# Fitting a minibinder to a glutaredoxin surface

How does a small helical protein grip a surface made largely of loops? On our target, a glutaredoxin family protein from Gracilibacillus thailandensis, hydrophobic side chains lie among charges and exposed backbone groups. Covering a greasy patch pays, but stripping water from its polar neighbors has a cost.

The target sequence: MKGENVMKQVILYSSDHCIFCVKMKEWLKQNQISYIDKNLKKREYSQELKQYNAVGIPFILIIDNKTNDKKIVQGFQPDLVKKYLND

Our starting binder, 92 residues long: SEFEELIDLLVELREFYKKVKDKLEKKGLSEEEYEKKLKKLTKIINKKIKKIAKKFKKKITEQRVQSMFSLIATGYAPDPEEAKKALRKMLN

Folding the sequences together gives this model.
Amino acid sequence: MKGENVMKQVILYSSDHCIFCVKMKEWLKQNQISYIDKNLKKREYSQELKQYNAVGIPFILIIDNKTNDKKIVQGFQPDLVKKYLND
Amino acid sequence: SEFEELIDLLVELREFYKKVKDKLEKKGLSEEEYEKKLKKLTKIINKKIKKIAKKFKKKITEQRVQSMFSLIATGYAPDPEEAKKALRKMLN
């Protein structure tokens, strides 16, 4: 049944001129992982990253929709993203 | 600290990037021509980052330096003083 599939939300903070952000988007698409792209053109997304004490981009926030648990991946680390999605 | 030279180099590169990007935006280029020139600028920036990162290879990876630069090149750091503060915090 549909109700047993708890989805995780994937949020990517990115910039248009960030080569590893491009690589991360390509990897997410290739692996059929849906995500919300928060482009840092918008100041509100920069302010969100300041709350997380970000150390760079790409910055990925993975939220378990059932527990509201949050995992953070900083930099191009697709293996860690896959790990957190399977947790 | 051992990272103050790295910080200064990255802020200098950020100012170079923004200056050239601002000049491109003022030229009234078509979208296609603008993207072509911006791609060239990005390649120049990436080569400079590799050179900077090589000086600190034992202490920090090139990917880490690229990740930090990519963030301070956005509105996350609106001016060079905020860029410097952000880099110090990232490297602390």

Every structure and effect we discuss comes from computation, with nothing measured at the bench. Each design is built from, and compared with, the best one so far, which we call the parent.

## Design 1

Changing threonine 42 to serine, serine 67 to glutamine and isoleucine 72 to valine is predicted to be very unfavorable for binding. In the parent, Ser67 on helix 3 hydrogen-bonds to the backbone of target Ile57, while the other two positions contribute little contact. The variant has no reliable placement, so we cannot assign blame.

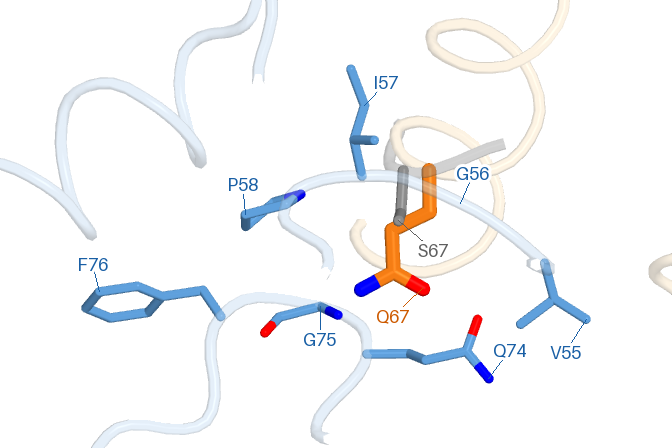
Serine 67 to glutamine, overlaid on the parent's pose near target Ile57 and Phe76, with the old side chain gray, the new orange and the target blue. The close-ups each come from a single predicted structure, whose polar contacts are dashed; the description keeps to bonds found in a majority of the models.

## Design 2

Taking leucine 38 to threonine, serine 70 to arginine and tyrosine 76 to leucine is likely a major setback. The original residues rest against target His17, Cys18 and Leu49, respectively, among others. With all these patches altered together, no convincing complex emerges.

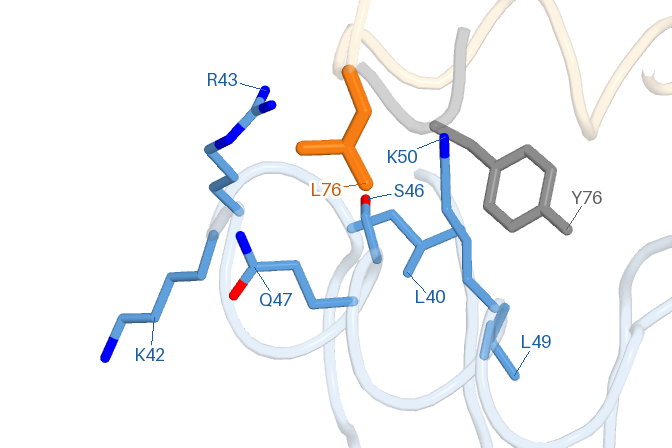
Tyrosine 76 to leucine, overlaid on the parent's pose near target Leu49 and Lys50.

## Design 3

Given serine 70 to asparagine alone, the variant is expected to fall far short of the parent. Asparagine still meets target Cys18 and Ile57, but binder Gln66 loses its contact with target Ile19. I infer that this spot on helix 3 has little room for anything larger than serine.

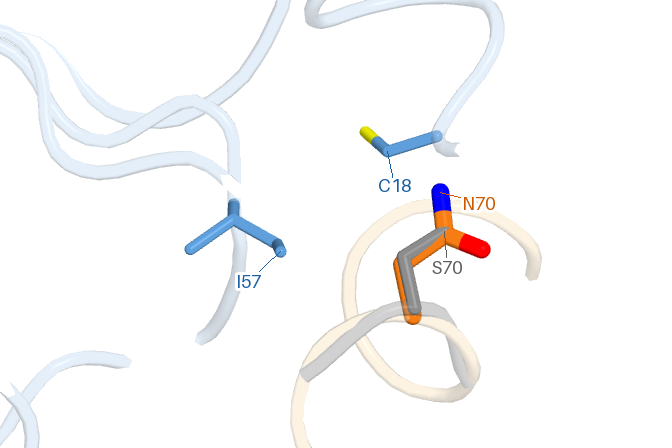
Serine 70 to asparagine, beside target Cys18 and Ile57.

## Design 4

After we change serine 67 to alanine, leucine 71 to glutamate and lysine 89 to serine, the target is predicted to be bound far worse, in no dependable orientation. The parent's Leu71 covers target Ala54, Gly56 and Ile57. Burying a carboxylate there would plausibly be costly, although the other substitutions also remove side chains that form hydrogen bonds.

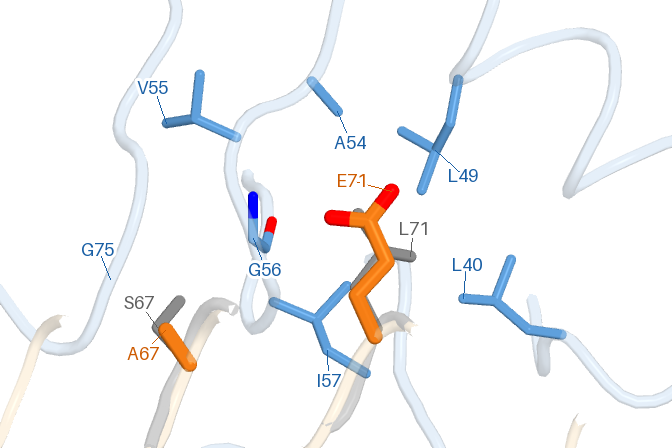
Leucine 71 to glutamate and serine 67 to alanine, overlaid on the parent's pose near target Ala54 and Ile57.

## Design 5

In this binder, changing tyrosine 17 to histidine, glutamine 66 to asparagine and tyrosine 76 to arginine sharply reduces predicted binding. The parent's Gln66 lies against target Ile19 and Phe20, and its Tyr76 against target Ser46, Leu49 and Lys50. Shorter reach or a lost ring could matter, but the new complex is too uncertain to tell.

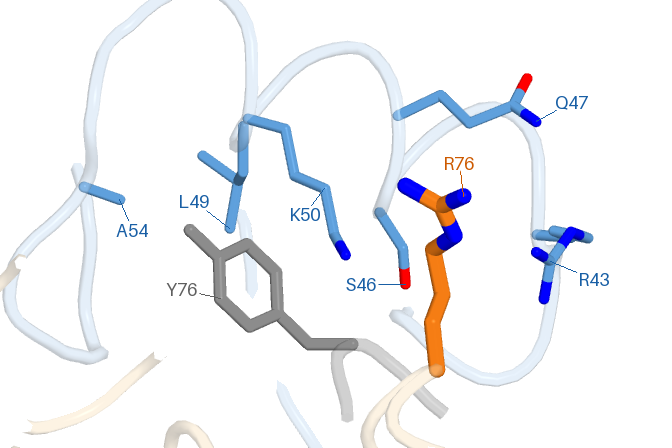
Tyrosine 76 to arginine, overlaid on the parent's pose near target Arg43, Leu49 and Lys50.

## Design 6

For the binder carrying leucine 38 to threonine, threonine 42 to tyrosine and methionine 90 to leucine, modelled association is disfavored relative to the parent. On helix 2, position 38 lets go of target His17, while Tyr42 reaches that histidine and target Asp16. Binder Leu90 keeps the contact with target Val55. Other binder residues also gain contacts with the histidine, so the contacts do not readily explain the decline.

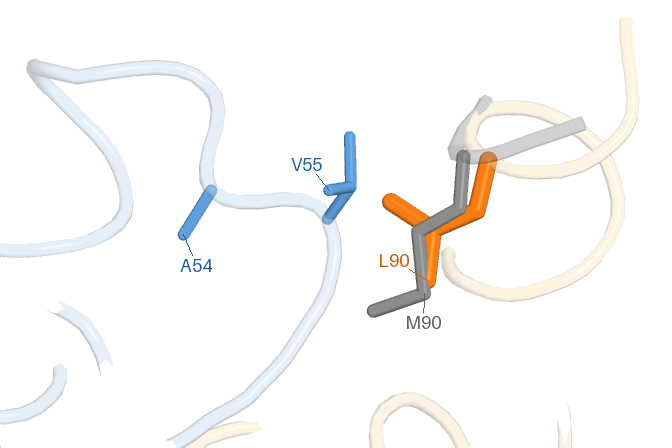
Methionine 90 to leucine, beside target Ala54 and Val55.

## Design 7

Changing threonine 42 to histidine, serine 70 to tyrosine and tyrosine 76 to glutamine is computed to be strongly unfavorable, leaving no trustworthy pose. A bulky ring where serine met target Cys18 and Ile57 fits our suspicion of crowding, though its effect is not isolated.

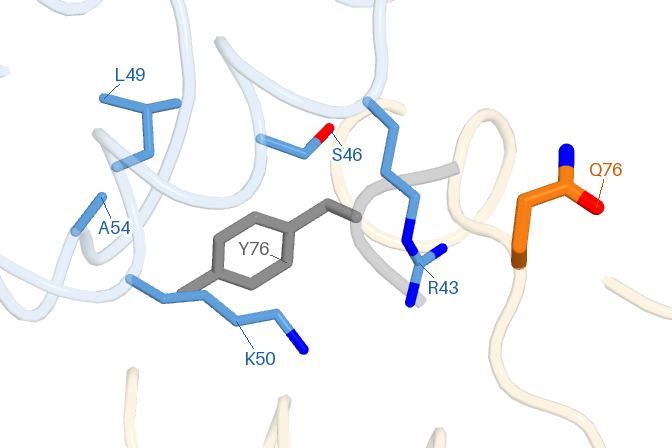
Tyrosine 76 to glutamine, overlaid on the parent's pose near target Leu49 and Lys50.

## Design 8

Tyrosine 76 to phenylalanine is likely a wash. This loop residue still lies against target Ser46, Leu49 and Lys50, and its backbone still hydrogen-bonds to that lysine. The hydroxyl appears dispensable in this setting. The parent keeps tyrosine.

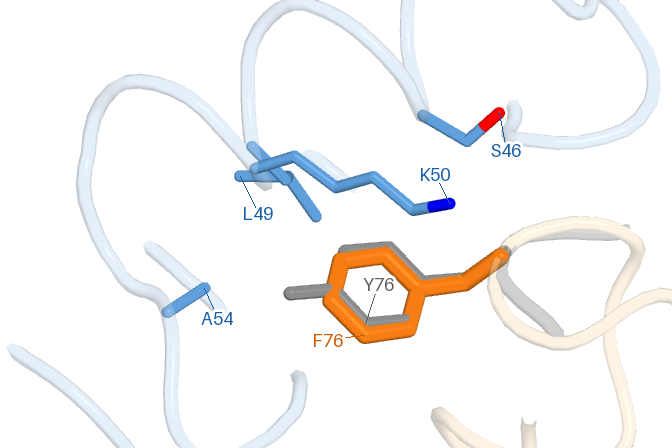
Tyrosine 76 to phenylalanine, beside target Ser46, Leu49 and Lys50.

## Design 9

Given lysine 89 to arginine, the variant is expected to surpass the parent. On helix 4, lysine hydrogen-bonds to target Asn53, whereas arginine leans on that residue and bonds to the backbone of target Asn53 and Ala54. Its broad guanidinium group probably bridges neighboring carbonyls better. Although binder Tyr76 loses touch with target Ser46, we carry arginine forward.

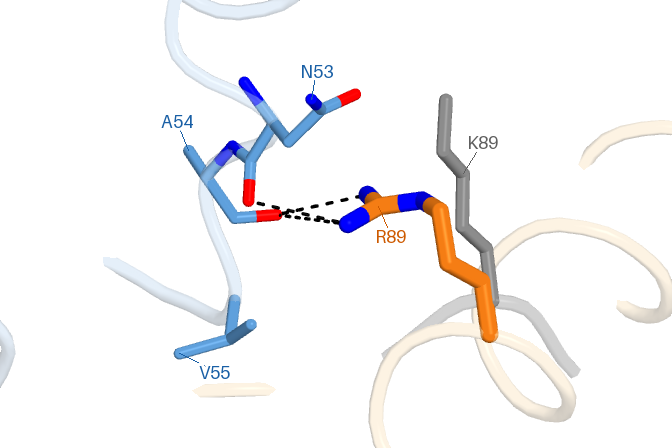
Lysine 89 to arginine, beside target Asn53, Ala54 and Val55.

## Design 10

Following leucine 38 to methionine, proline 78 to aspartate and methionine 90 to glycine, the target is predicted to be bound better. Met38 preserves the contact with target His17, and Asp78 forms a salt bridge to target Arg43 from a loop position that had no steady partner. Gly90 only grazes target Val55, but binder Leu71 now covers that valine, and binder Tyr76 gains packing and a hydrogen bond at target Ala54. We cannot divide the credit, and all three substitutions enter the parent.

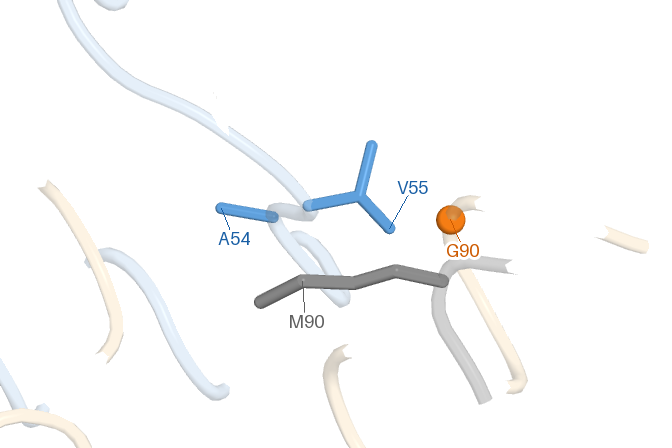
Methionine 90 to glycine, beside target Ala54 and Val55.

## Design 11

In this binder, changing glutamine 63 to isoleucine, serine 67 to aspartate and aspartate 78 to glutamate greatly reduces computed binding, with no credible docking. The parent's Gln63 nestles against target Phe20 and Phe76 and hydrogen-bonds to the latter's backbone. An isoleucine side chain cannot supply that bond, which is one possible cause.

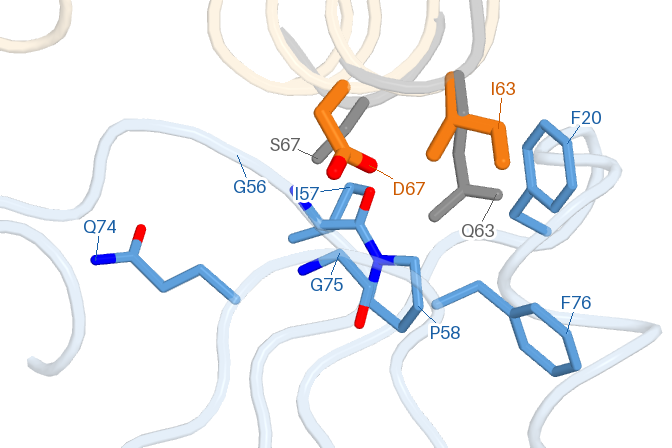
Serine 67 to aspartate and glutamine 63 to isoleucine, overlaid on the parent's pose near target Phe20, Ile57 and Phe76.

## Design 12

For the binder carrying threonine 74 to serine, predicted association is on par with the parent. Either loop residue touches target Leu40, suggesting that the extra methyl group adds little. Threonine stays.

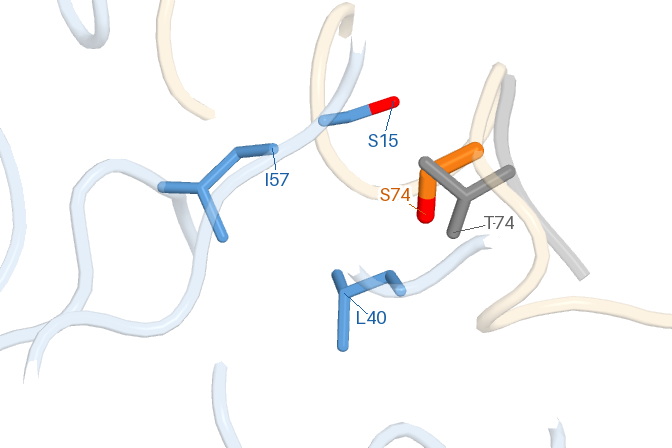
Threonine 74 to serine, beside target Ser15, Leu40 and Ile57.

## Design 13

Changing glutamate 35 to glutamine, glutamine 66 to methionine and methionine 68 to lysine is predicted to be highly unfavorable. The binder sits differently here. Position 35 trades its hydrogen bond with target His17 for one to the Asp16 backbone, and Met66 leaves target Ile19 to lie against Phe20, Lys23 and Phe76. Position 68 loses its faint contact. The new contacts apparently cannot make up for the altered fit.

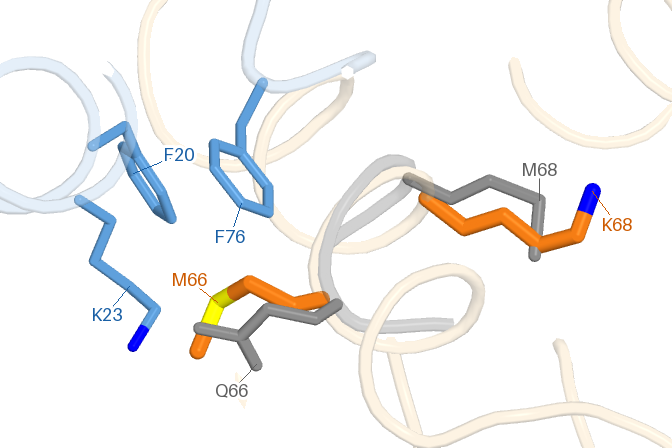
Glutamine 66 to methionine and methionine 68 to lysine, with the parent overlaid on the new pose near target Phe20, Lys23 and Phe76.

## Design 14

Arginine 89 to threonine is likely a setback. Threonine still touches target Asn53, but gives up the backbone hydrogen bonds and the contact with target Val55. Binder Tyr76 also stops packing against target Ala54. This supports the idea that position 89 needs both reach and hydrogen-bond donors.

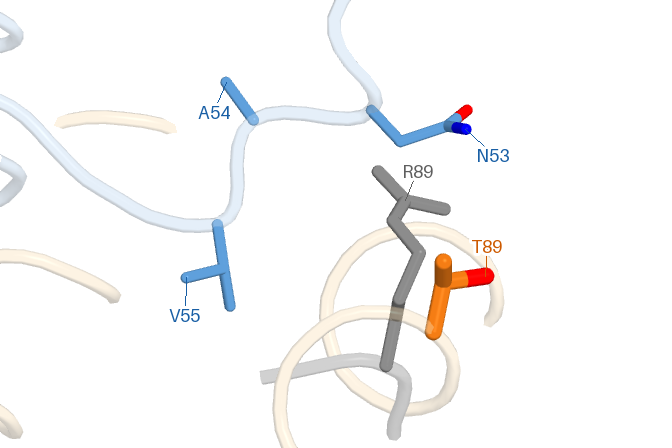
Arginine 89 to threonine, beside target Asn53, Ala54 and Val55.

## Design 15

Given glutamine 66 to histidine, serine 67 to glutamate and alanine 86 to valine, the variant is expected to outdo the parent. His66 stays against target Ile19 and Phe20, and Val86 remains peripheral. Glu67 keeps the main-chain bond to target Ile57 and loses serine's additional bond there, but extends across target Gly75 to hydrogen-bond with the Phe76 backbone. That reach may help, though the substitutions are not tested separately. All three go forward.

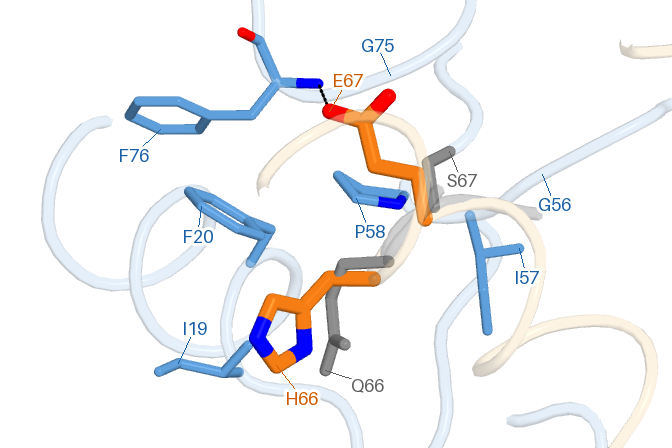
Serine 67 to glutamate and glutamine 66 to histidine, beside target Ile19, Phe20, Ile57 and Phe76.

## Design 16

Following histidine 66 to tryptophan, glycine 75 to asparagine and arginine 89 to serine, we expect the target to be bound far worse. Trp66 retains target Ile19 and Phe20, and Asn75 adds hydrogen bonds to the backbone of target Leu40 and Lys41. Ser89, however, forfeits arginine's bonds to target Asn53 and Ala54. Judging from design 14, that probably explains part of the drop.

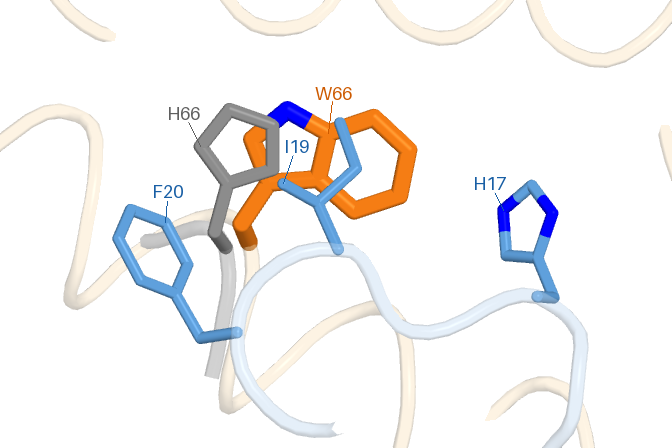
Histidine 66 to tryptophan, beside target His17, Ile19 and Phe20.

## Design 17

In this binder, changing glutamine 63 to arginine, histidine 66 to lysine and glutamate 67 to glutamine severely reduces modelled binding, and the placement becomes unreliable. Positive charges may suit the hydrophobic patch at target Ile19 and Phe20 poorly, and the side chains that bonded to target Phe76 are replaced too.

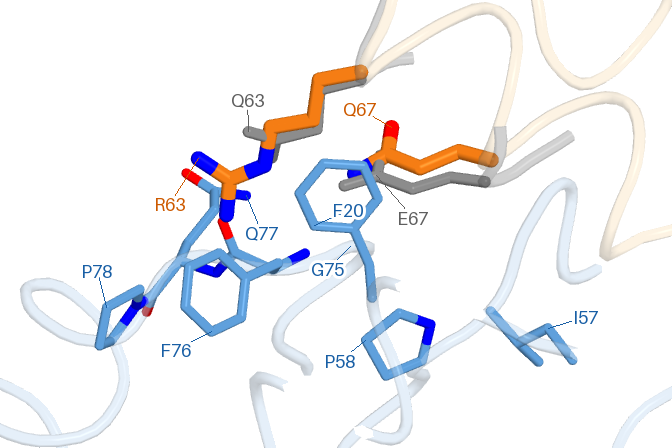
Glutamate 67 to glutamine and glutamine 63 to arginine, overlaid on the parent's pose near target Phe20 and Phe76.

## Design 18

For the binder carrying glutamine 63 to isoleucine, glutamate 67 to lysine and methionine 68 to glutamine, predicted association is heavily disfavored. Neither the isoleucine nor the charged lysine side chain accepts hydrogen bonds, so the parent's links to target Phe76 may be lost. Without a dependable structure, that remains an inference.

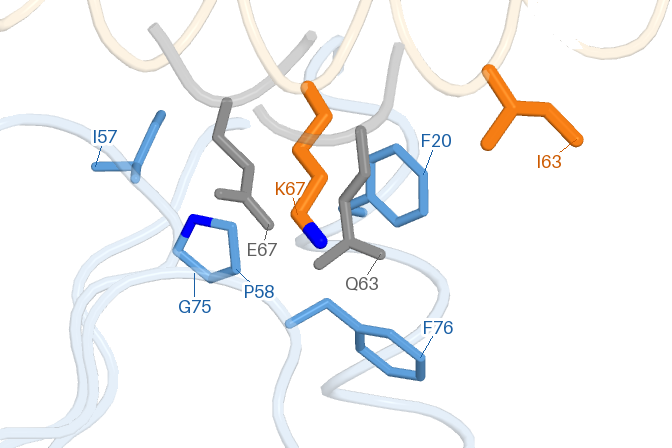
Glutamate 67 to lysine and glutamine 63 to isoleucine, near target Phe20, Ile57 and Phe76.

## What this target wants

Design 15 is the best overall, with a confidently modelled interface and far better predicted binding than the start. It carries Met38, His66, Glu67, Asp78, Val86, Arg89 and Gly90.

Its sequence: SEFEELIDLLVELREFYKKVKDKLEKKGLSEEEYEKKMKKLTKIINKKIKKIAKKFKKKITEQRVHEMFSLIATGYADDPEEAKKVLRRGLN

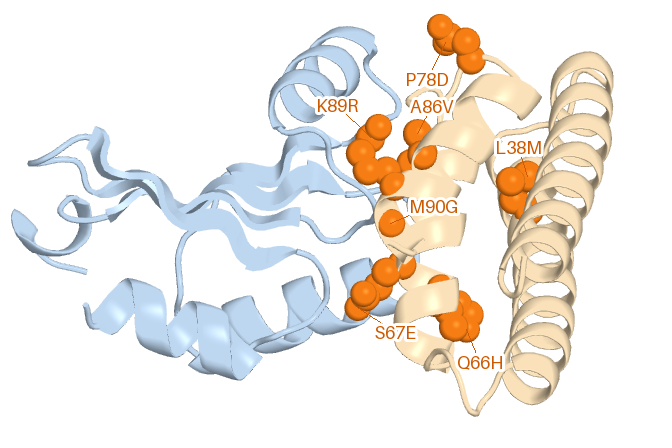
The final complex, with the target pale blue, the binder pale orange and side chains that differ from the start as orange spheres.

Along helix 3, the predictions favor a small residue at 70 against target Cys18, and leucine at 71 over target Ala54 through Ile57. They also favor a combination in which Gln63 and Glu67 bond to the backbone of target Phe76 while His66 covers target Ile19 and Phe20.

Around that core, they favor arginine at 89, reaching the backbone of target Asn53 and Ala54, and an aromatic ring at 76 against target Leu49 and Lys50. Position 74 accepts threonine or serine. Binder Met38 covers target His17, and binder Asp78 and Glu82 pair with target Arg43 and Lys50, though their separate worth is untested.

Single substitutions argue most directly against enlarging position 70 or shortening position 89. With less certainty, the combined ones warn against a charge at 71, losing the ring at 76 or replacing glutamine at 63.